# Side-chain preferences at a minibinder–esterase interface

The target is a bacterial esterase, or possibly one domain of it. The site spans its hydrophobic N-terminal helix and a neighbouring surface of loops and helices that mixes aromatic and charged residues. The binder is a 77-residue, three-helix protein.

Target sequence: MSKALKRLAIIVLVLIANKNLCSAQDAARSQHTLAGEFRTHKQFHSRFLADDRDVIVYLPPGYDTDVKRLYPVLYLHDGQNLFDGATSFIPGQEWRVDENAQSLIQSGAIEPLIIVGVYNAGKARIDEYTPTRSAKYNMGGKADLYGRMLVEELKPFIDSHYRTKRDSRNTGLGGSSLGGLVSLYLGLKYPNVFGKLAVVSPSVFWDNRTIVRDVLNLNRKPSLRIWLDIGTHEGSSDEEHLQTAEDARLLHDALVAKGWRDGHDLSFFVAEGAIHNEQAWAARVEAILKFLFPRR

Starting binder: SSEEDDRAMALLAELYEVAEAAAEAGGKSPKLLAELERKAEEFIDHYEKNKDKLSFRFFVVMGDVLPALLKKVLPFA

Co-folded model of the target and the binder:
Amino acid sequence: MSKALKRLAIIVLVLIANKNLCSAQDAARSQHTLAGEFRTHKQFHSRFLADDRDVIVYLPPGYDTDVKRLYPVLYLHDGQNLFDGATSFIPGQEWRVDENAQSLIQSGAIEPLIIVGVYNAGKARIDEYTPTRSAKYNMGGKADLYGRMLVEELKPFIDSHYRTKRDSRNTGLGGSSLGGLVSLYLGLKYPNVFGKLAVVSPSVFWDNRTIVRDVLNLNRKPSLRIWLDIGTHEGSSDEEHLQTAEDARLLHDALVAKGWRDGHDLSFFVAEGAIHNEQAWAARVEAILKFLFPRR
Amino acid sequence: SSEEDDRAMALLAELYEVAEAAAEAGGKSPKLLAELERKAEEFIDHYEKNKDKLSFRFFVVMGDVLPALLKKVLPFA
């Protein structure tokens, strides 16, 4: 038994609590149940990644009765945080994607879709969700291997086990923070696979904003429909709030310079007052799904 | 704050590696438990000296590591 390990545990708990400045009322809402039908694939194995991960699949209303219908698919990173507060790191801290999707499909506001939640691999998340490696602490830079798992292993598995529309115009990729960064990175690398991107509060700062340079270095605009957003209060100080918002604006401007058009194939949403957490992102799910998967 | 962030991230990554090794050994390696304590002290010292200088970047990158680290350390705390 170690005093140092007890102090460490206390410090880590404080750091976790500070990340989630939302009230205990949000934690109490963790009794939220899953909406819709789900399938779980435990410990999905990859030849490219050191860690297996769970995959959870949301199925839209009518999936089991409309047996010939094919559906578009949205792949989302950080699958633990998508559907149920009971599976998230902080109870009640989840996107409620199932509840939003279910409601929007039933109202006819969006096209019925399959949503695939890819669980992150804990510490390996940093490596898997970043395009470049930090030599200082030997972390990062496995986004290409993660992309190979998605494209060469997971998508073929999903397409073979579910009734999917397999083309890029019917396949989305999305996530927040580092997941937003890797969504854009992989969307640019595989535009023939992922034609729709949800780039939520992306970590544009990574490696001196290399993602902005990647956009500016494009020879041709791929056929990608992009949702991009940022909250105005993402950071620990006013200076960080401004820098985080400016980073997202620089990314937006790079996309426009390369031919994306606001209101057509690009949406840039600035969420006034929003901080960097799952509850702020949950408030945007409706708009994200309406933009990427509108009803015809 | 960039240098303090980079050091904090490196220390936390090293700490996690040792915690993982100690857990894989089932808590039966006195060497790994001693190394875990030493790495914990090193991180705590850096954090307490620099906590006002750690940026949003640190929390974005390392935030998801923190719950996983806690789960690996609690059995030995």
């Amino acid at each position: 038994m170690s005093k140092a390990l007890k102090r460490l545990a206390i410090i880590v708990l404080v750091l976790i609590a500070n990340k989630n400045l939302c009230s205990a009322q949000d934690a109490a809402r963790s009794q939220h149940t899953l909406a819709g039908e789900f399938r779980t694939h435990k410990q999905f194995h990859s030849r490219f990644l050191a860690d297996d991960r769970d995959v959870i699949v949301y199925l839209p209303p009518g999936y089991d009765t409309d047996v010939k219908r094919l559906y578009p698919v949205l792949y989302l990173h950080d699958g633990q945080n998508l559907f149920d507060g009971a599976t998230s790191f902080i109870p009640g801290q989840e996107w409620r994607v199932d509840e939003n999707a279910q409601s929007l499909i039933q109202s006819g506001a969006i096209e019925p879709l399959i949503i695939v939640g890819v669980y992150n691999a804990g510490k390996a998340r940093i490596d898997e969700y970043t395009p470049t490696r930090s030599a200082k602490y030997n972390m990062g830079g496995k986004a290409d291997l993660y992309g190979r798992m998605l494209v060469e292993e997971l998508k073929p598995f999903i397409d073979s086990h579910y009734r999917t529309k397999r083309d890029s115009r019917n396949t989305g990729l999305g996530g927040s923070s580092l997941g937003g960064l890797v969504s854009l990175y992989l969307g640019l690398k595989y535009p023939n696979v992922f034609g729709k991107l949800a780039v939520v509060s992306p970590s544009v700062f990574w490696d001196n904003r290399t993602i902005v340079r990647d956009v500016l270095n494009l020879n041709r605009k791929p056929s990608l429909r992009i949702w991009l957003d940022i909250g105005t209060h993402e950071g620990s100080s006013d200076e960080e709030h401004l820098q985080t918002a400016e980073d997202a604006r620089l990314l937006h401007d790079a996309l426009v310079a390369k031919g994306w058009r606001d209101g057509h194939d690009l949406s840039f949403f600035v969420a006034e007052g929003a901080i960097h957490n799952e509850q702020a992102w949950a408030a945007r799910v409706e708009a994200i799904l309406k933009f990427l998967f509108p009803r015809r | 704050s960039s240098e303090e962030d980079d050091r904090a991230m490196a220390l936390l990554a090293e700490l996690y590696e040792v915690a993982e090794a100690a857990a894989e050994a089932g808590g039966k390696s006195p060497k790994l438990l001693a190394e875990l304590e030493r790495k914990a002290e090193e991180f705590i010292d850096h954090y307490e000296k620099n906590k006002d200088k750690l940026s949003f970047r640190f929390f974005v990158v390392m935030g998801d590591v923190l719950p996983a680290l806690l789960k690996k350390v609690l059995p030995f705390a």

All structures, and all judgements of whether binding rises, falls or holds, are computed rather than measured. Mutations always refer to the binder. Each candidate is built on, and compared with, the best design so far, called the incumbent.

## Helices 1 and 3 and the target's charged patches

The first candidate combines D6A, F59L and D64S. Binder D6 forms a salt bridge with target K136 and touches Y137, while F59 rests on target L15. Binder D64 contacts target F89 and pairs with R125, but lies close to the acidic D78. Versus the starting design, this variant is predicted to be much the stronger binder, and all three mutations are kept. A6 gives up its salt bridge, L59 retains target L15, and S64 hydrogen-bonds to the backbone of target G122. Relief of repulsion from target D78 plausibly contributes, although no mutation is isolated.

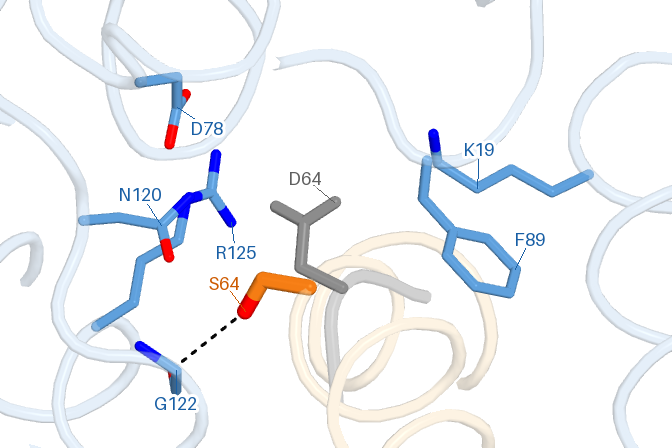
D64S near target D78, G122 and R125, with the old side chain gray, the new one orange and target residues blue. In every panel, a dashed line is a polar contact in that particular model; the description keeps to bonds found in a majority of the models.

Next come A6W, F56N and V60S. Binder A6 only grazes target K136 and Y137, F56 lies against target E234, G235 and H276, and V60 meets target F205 and H276. With these mutations in place, the binder is predicted to underperform the incumbent badly. W6 reaches target S134, Y137, M139 and W206, but N56 loses target H276 and S60 loses target F205. Both small polar residues make backbone hydrogen bonds, which probably cannot repay the lost nonpolar packing.

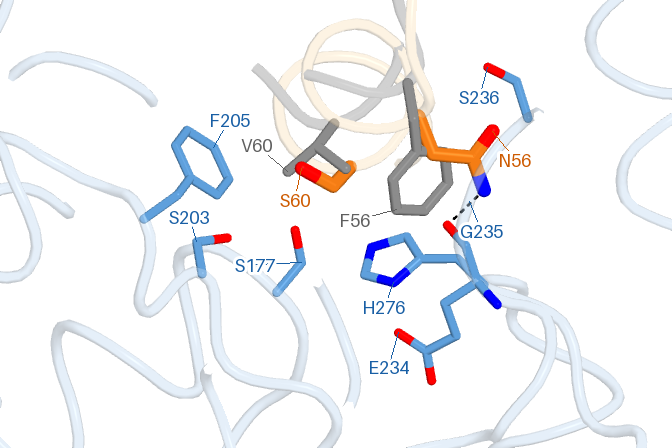
F56N and V60S near target S177, F205, E234, G235 and H276.

S2E, Y16E and E17D follow. Binder S2 touches target K136, while Y16 and E17 both contact target K123, the latter through a salt bridge. Predicted binding deteriorates sharply versus the incumbent. The complex cannot be modelled reliably, so the new contacts are unknown. Losing the tyrosine ring and adding charge to an already acidic helix are possible causes.

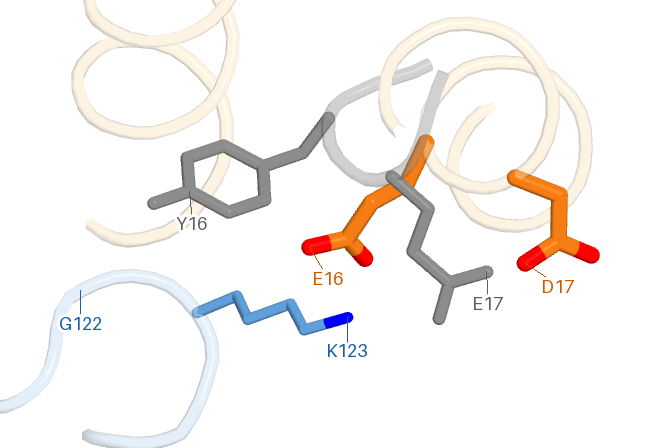
Y16E and E17D beside target G122 and K123.

Another candidate pairs E17D with P67K. Binder E17 bridges to target K123, and P67 sits against target I16 and F89. According to the structural model, the pair increases binding, and both mutations enter the incumbent. D17 preserves the salt bridge, so it is unlikely to explain the preceding loss alone. K67 keeps target I16, hydrogen-bonds to Q93 and pairs with E278. Lysine may suit this mixed surface through its aliphatic stem and charged tip, and it also restores a backbone NH to the helix.

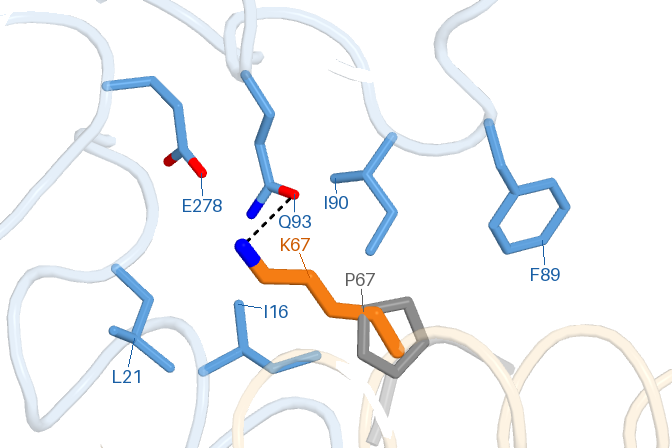
P67K among target I16, F89, Q93 and E278.

A13S, G63S and V73I are tested together. Binder A13 brushes target K123 and M139, G63 has no consistent partner, and V73 touches target L5 and L8. The computed binding call is a gain, and all three are carried forward. S13 hydrogen-bonds to target K123, S63 lightly contacts target R125, and I73 lies on target L8 and A9. The added hydrogen bond and a fuller fit against the target helix could each help.

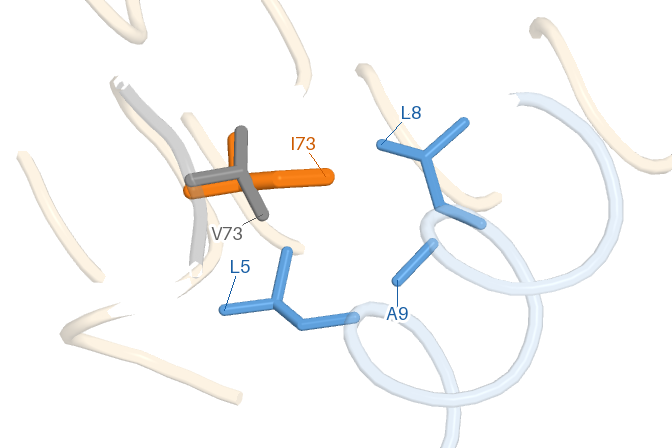
V73I against target L5, L8 and A9.

The next mutations are E48I, S64L and K71R. Binder E48 pairs with target R7, S64 hydrogen-bonds to target G122, and K71 leans on target F89. The predicted effect on binding is strongly detrimental. I48 loses the salt bridge, R71 retains only faint contact with target T87 and F89, and L64 presses against target D78 and R125. Leucine cannot replace serine's hydrogen bond and may shield these charges from water, a likely part of the cost.

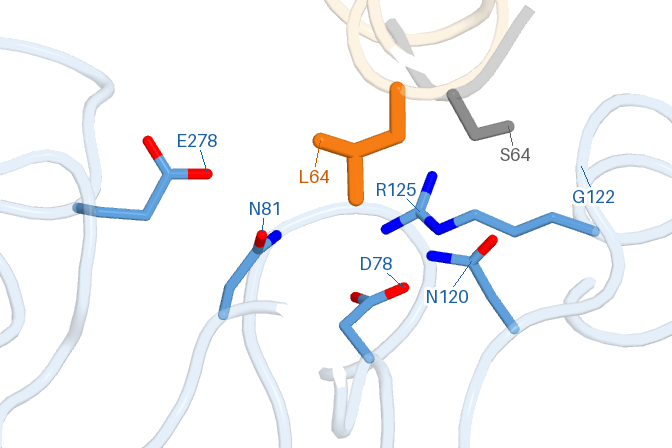
S64L near target D78, G122 and R125.

## The target's N-terminal helix and the surface around H276

L59W and K71W place tryptophans where the binder touches target L15 and F89, respectively. Versus the incumbent, this variant is probably an equally good binder, and it is not adopted. W59 shifts to target K19, while W71 stays on target F89, so the extra bulk seems to add little. Binder E48 also loses its bridge to target R7, suggesting that this pair is dispensable.

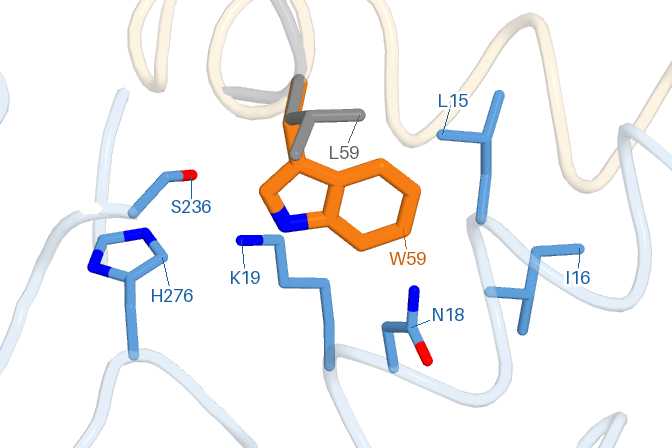
L59W near target L15, I16 and K19.

E41K and L74I alter binder residues that contact target A4 and F89, respectively. With both in place, the binder is expected to match the incumbent, which stays. Each new side chain keeps the same partner. Target A4 is uncharged, which may explain why reversing the charge beside it is tolerated.

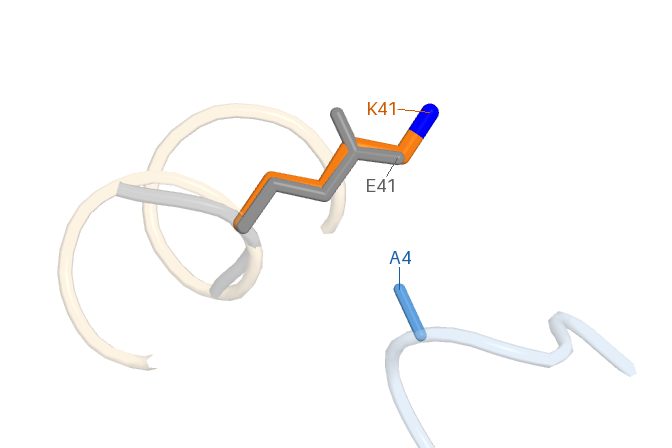
E41K beside target A4.

Y47F, F56M and V61I come next. Binder Y47 covers target I11 and L15, F56 meets target E234, G235 and H276, and V61 sits among target I126, F205 and W206. Modelled binding holds steady, leaving the incumbent in place. F47 keeps both partners, M56 retains target G235 and H276 along with the backbone hydrogen bond to E240, and I61 adds target Y137. These hydrophobic replacements apparently preserve the packing that matters.

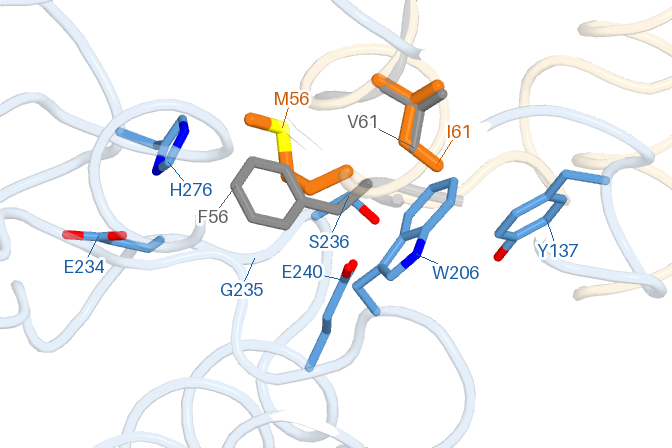
F56M and V61I near target Y137, W206, G235, E240 and H276.

A further candidate carries A40R, L59N and L69I. Binder A40 faces target L8, L59 touches target L15, and L69 grazes target V12. According to the structural model, the combination greatly decreases binding. R40 spreads across target R7, L8 and I11, N59 moves to target K19, and I69 meets target L8, while binder F43 loses that leucine. A bulky cation may disrupt the close helix pairing. Tryptophan at 59 also leaves target L15 without evident penalty, so any cost of N59 more likely reflects its polarity.

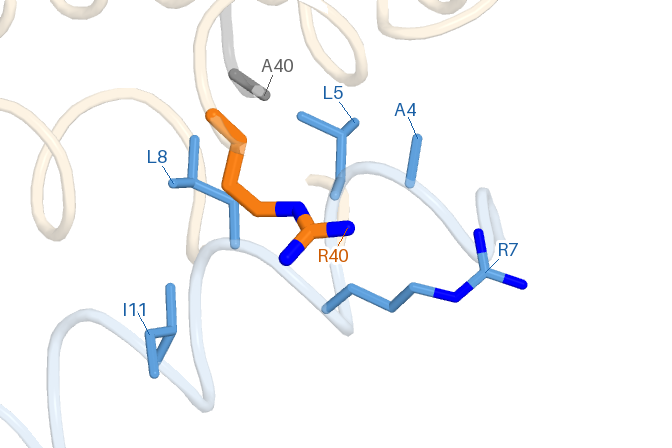
A40R against target R7, L8 and I11.

Y47I and F56Y revisit the binder rings lying on target I11 and L15 and on target E234, G235 and H276, respectively. The computed binding call is a loss. I47 and Y56 keep those partners, and Y56 adds target K19, although binder L70 loses target V12. The contacts offer no clear explanation. Given the tolerance of F47 and M56, position 47 may prefer a ring, or position 56 may disfavor polar groups.

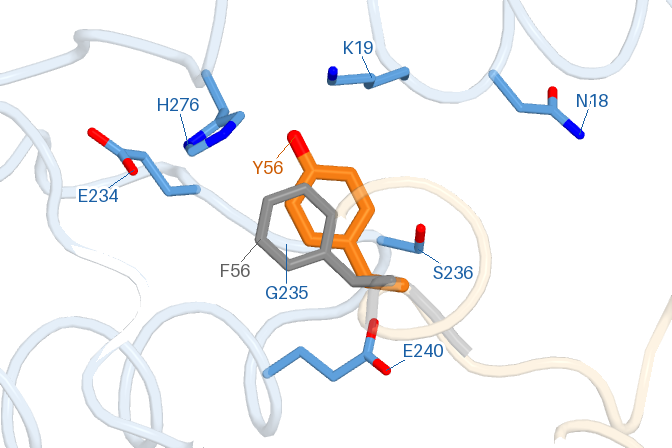
F56Y near target K19, E234, G235 and H276.

## The rim and adjoining contacts

M9E, Y16F and A77I affect separate patches. Binder M9 lies on target Y137, Y16 on target K123, and A77 on target L5 and K6. The predicted effect on binding is unfavorable. All three keep their partners, and new salt bridges appear elsewhere, but binder M62 loses target I126 and binder L70 loses target V12. A small shift that loosens hydrophobic packing may be responsible.

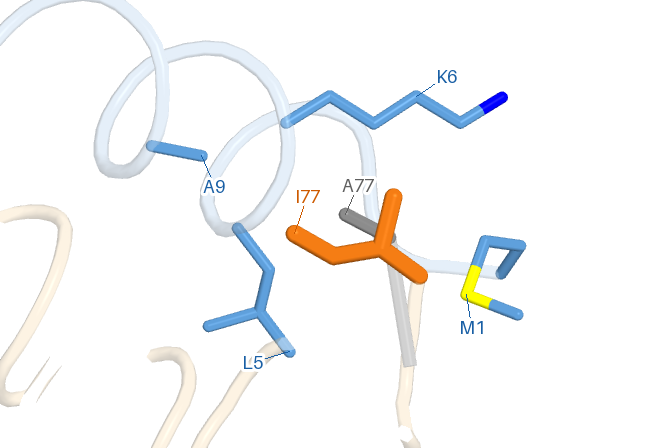
A77I beside target L5 and K6.

The following candidate joins R57H and K71R. Binder R57 rests on target F205 near the like-charged K136, and K71 touches target F89. Versus the incumbent, the variant probably binds equally well, and it is set aside. H57 and R71 retain their aromatic partners, and removing the like-charge pairing brings no evident benefit. The tolerance of R71 here points to the accompanying mutations as the cause of its earlier poor showing.

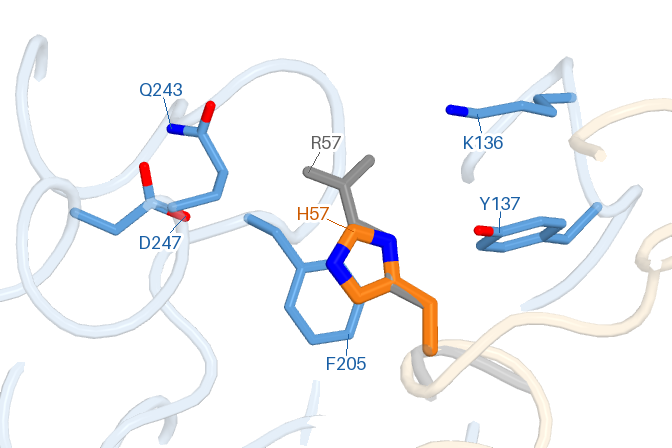
R57H near target K136, Y137 and F205.

R57K is then combined with L66F. Binder R57 contacts target F205, and L66 spans target V12, L15 and I16. With these mutations, the binder is predicted to match the incumbent, and neither is kept. K57 stays on target F205. F66 holds target L15 and I16 but not V12, and binder L59 loses target L15. The ring seems to redistribute packing without improving it.

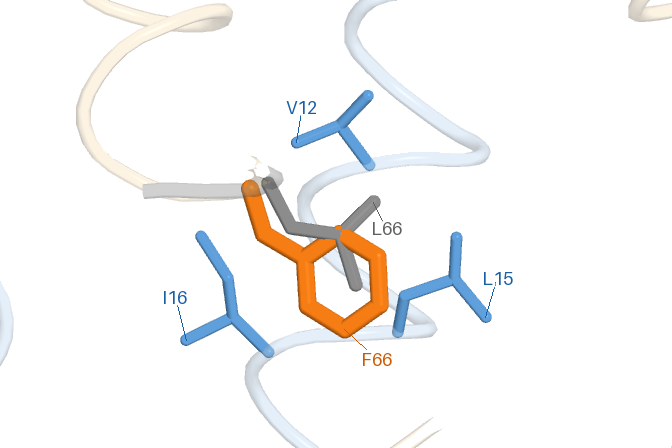
L66F against target V12, L15 and I16.

E37K and S63V replace a binder glutamate that hydrogen-bonds to target S2 and a serine that brushes target R125. Computed binding holds steady, and the incumbent remains. K37 only skims target S2 and A4, and V63 stays marginal to target R125. Neither position appears to contribute much.

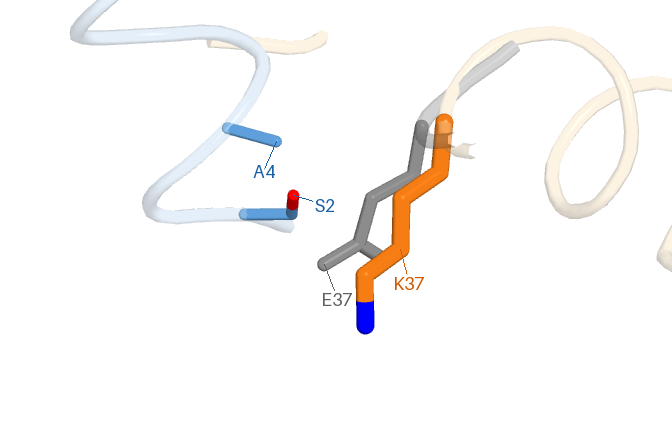
E37K near target S2 and A4.

M9V, D17E and R57E are introduced together. Binder M9 touches target Y137, D17 pairs with target K123, and R57 lies on target F205 close to K136. According to the structural model, the set decreases binding. V9 keeps target Y137, and E57 gains a bridge to target K136. However, E17 has no stable partner, binder S13 loses its hydrogen bond to target K123, and binder M62 loses target I126. Since glutamate at 17 reaches target K123 in earlier designs, a broader shift may be costing more than the new bridge supplies.

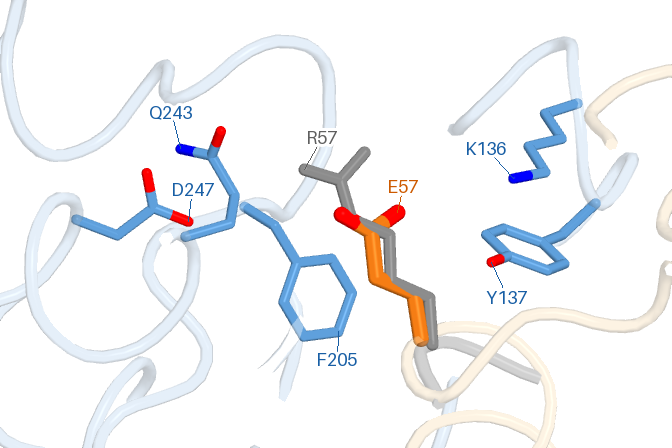
R57E near target K136, Y137 and F205.

## The whole interface

The best design carries D6A, A13S, E17D, F59L, G63S, D64S, P67K and V73I. It has a confidently modelled interface and is predicted to bind far better than the starting design.

Final binder: SSEEDARAMALLSELYDVAEAAAEAGGKSPKLLAELERKAEEFIDHYEKNKDKLSFRFLVVMSSVLKALLKKILPFA

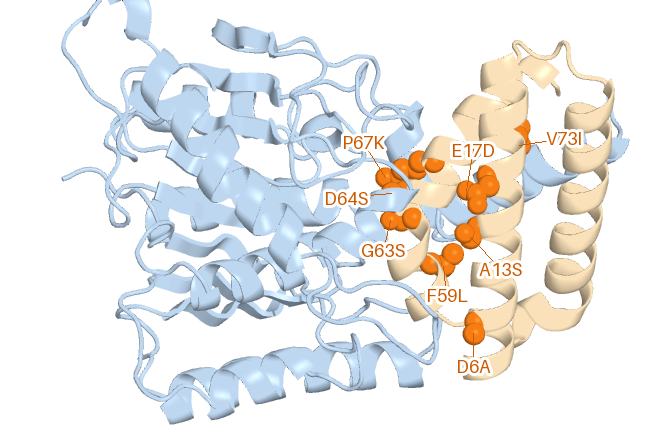
The final complex, with the target pale blue, the binder pale orange and side chains that differ from the start as orange spheres.

The predictions favor a hydrophobic face against the target's N-terminal helix. It comprises a small residue at binder position 40, an aromatic ring at 47, and nonpolar side chains at 43, 44, 59, 66, 70 and 73. A second patch, against target I126, F205, W206 and H276, favors phenylalanine or methionine at binder position 56 and aliphatic residues at 60 and 61.

Among polar contacts, they favor serine at binder position 64 near target G122 and lysine at 67 facing target E278. Binder S13, Y16 and D17 surround target K123, and M9 covers target Y137. Binder positions 37, 41, 63 and 71 appear permissive.

The predictions argue against polar replacements in the hydrophobic patches, a bulky charge at binder position 40, and an acid or leucine at 64 beside target D78. They also disfavor gaining salt bridges to target K136 at the expense of packing. These preferences remain inferences, because every candidate changes several residues at once.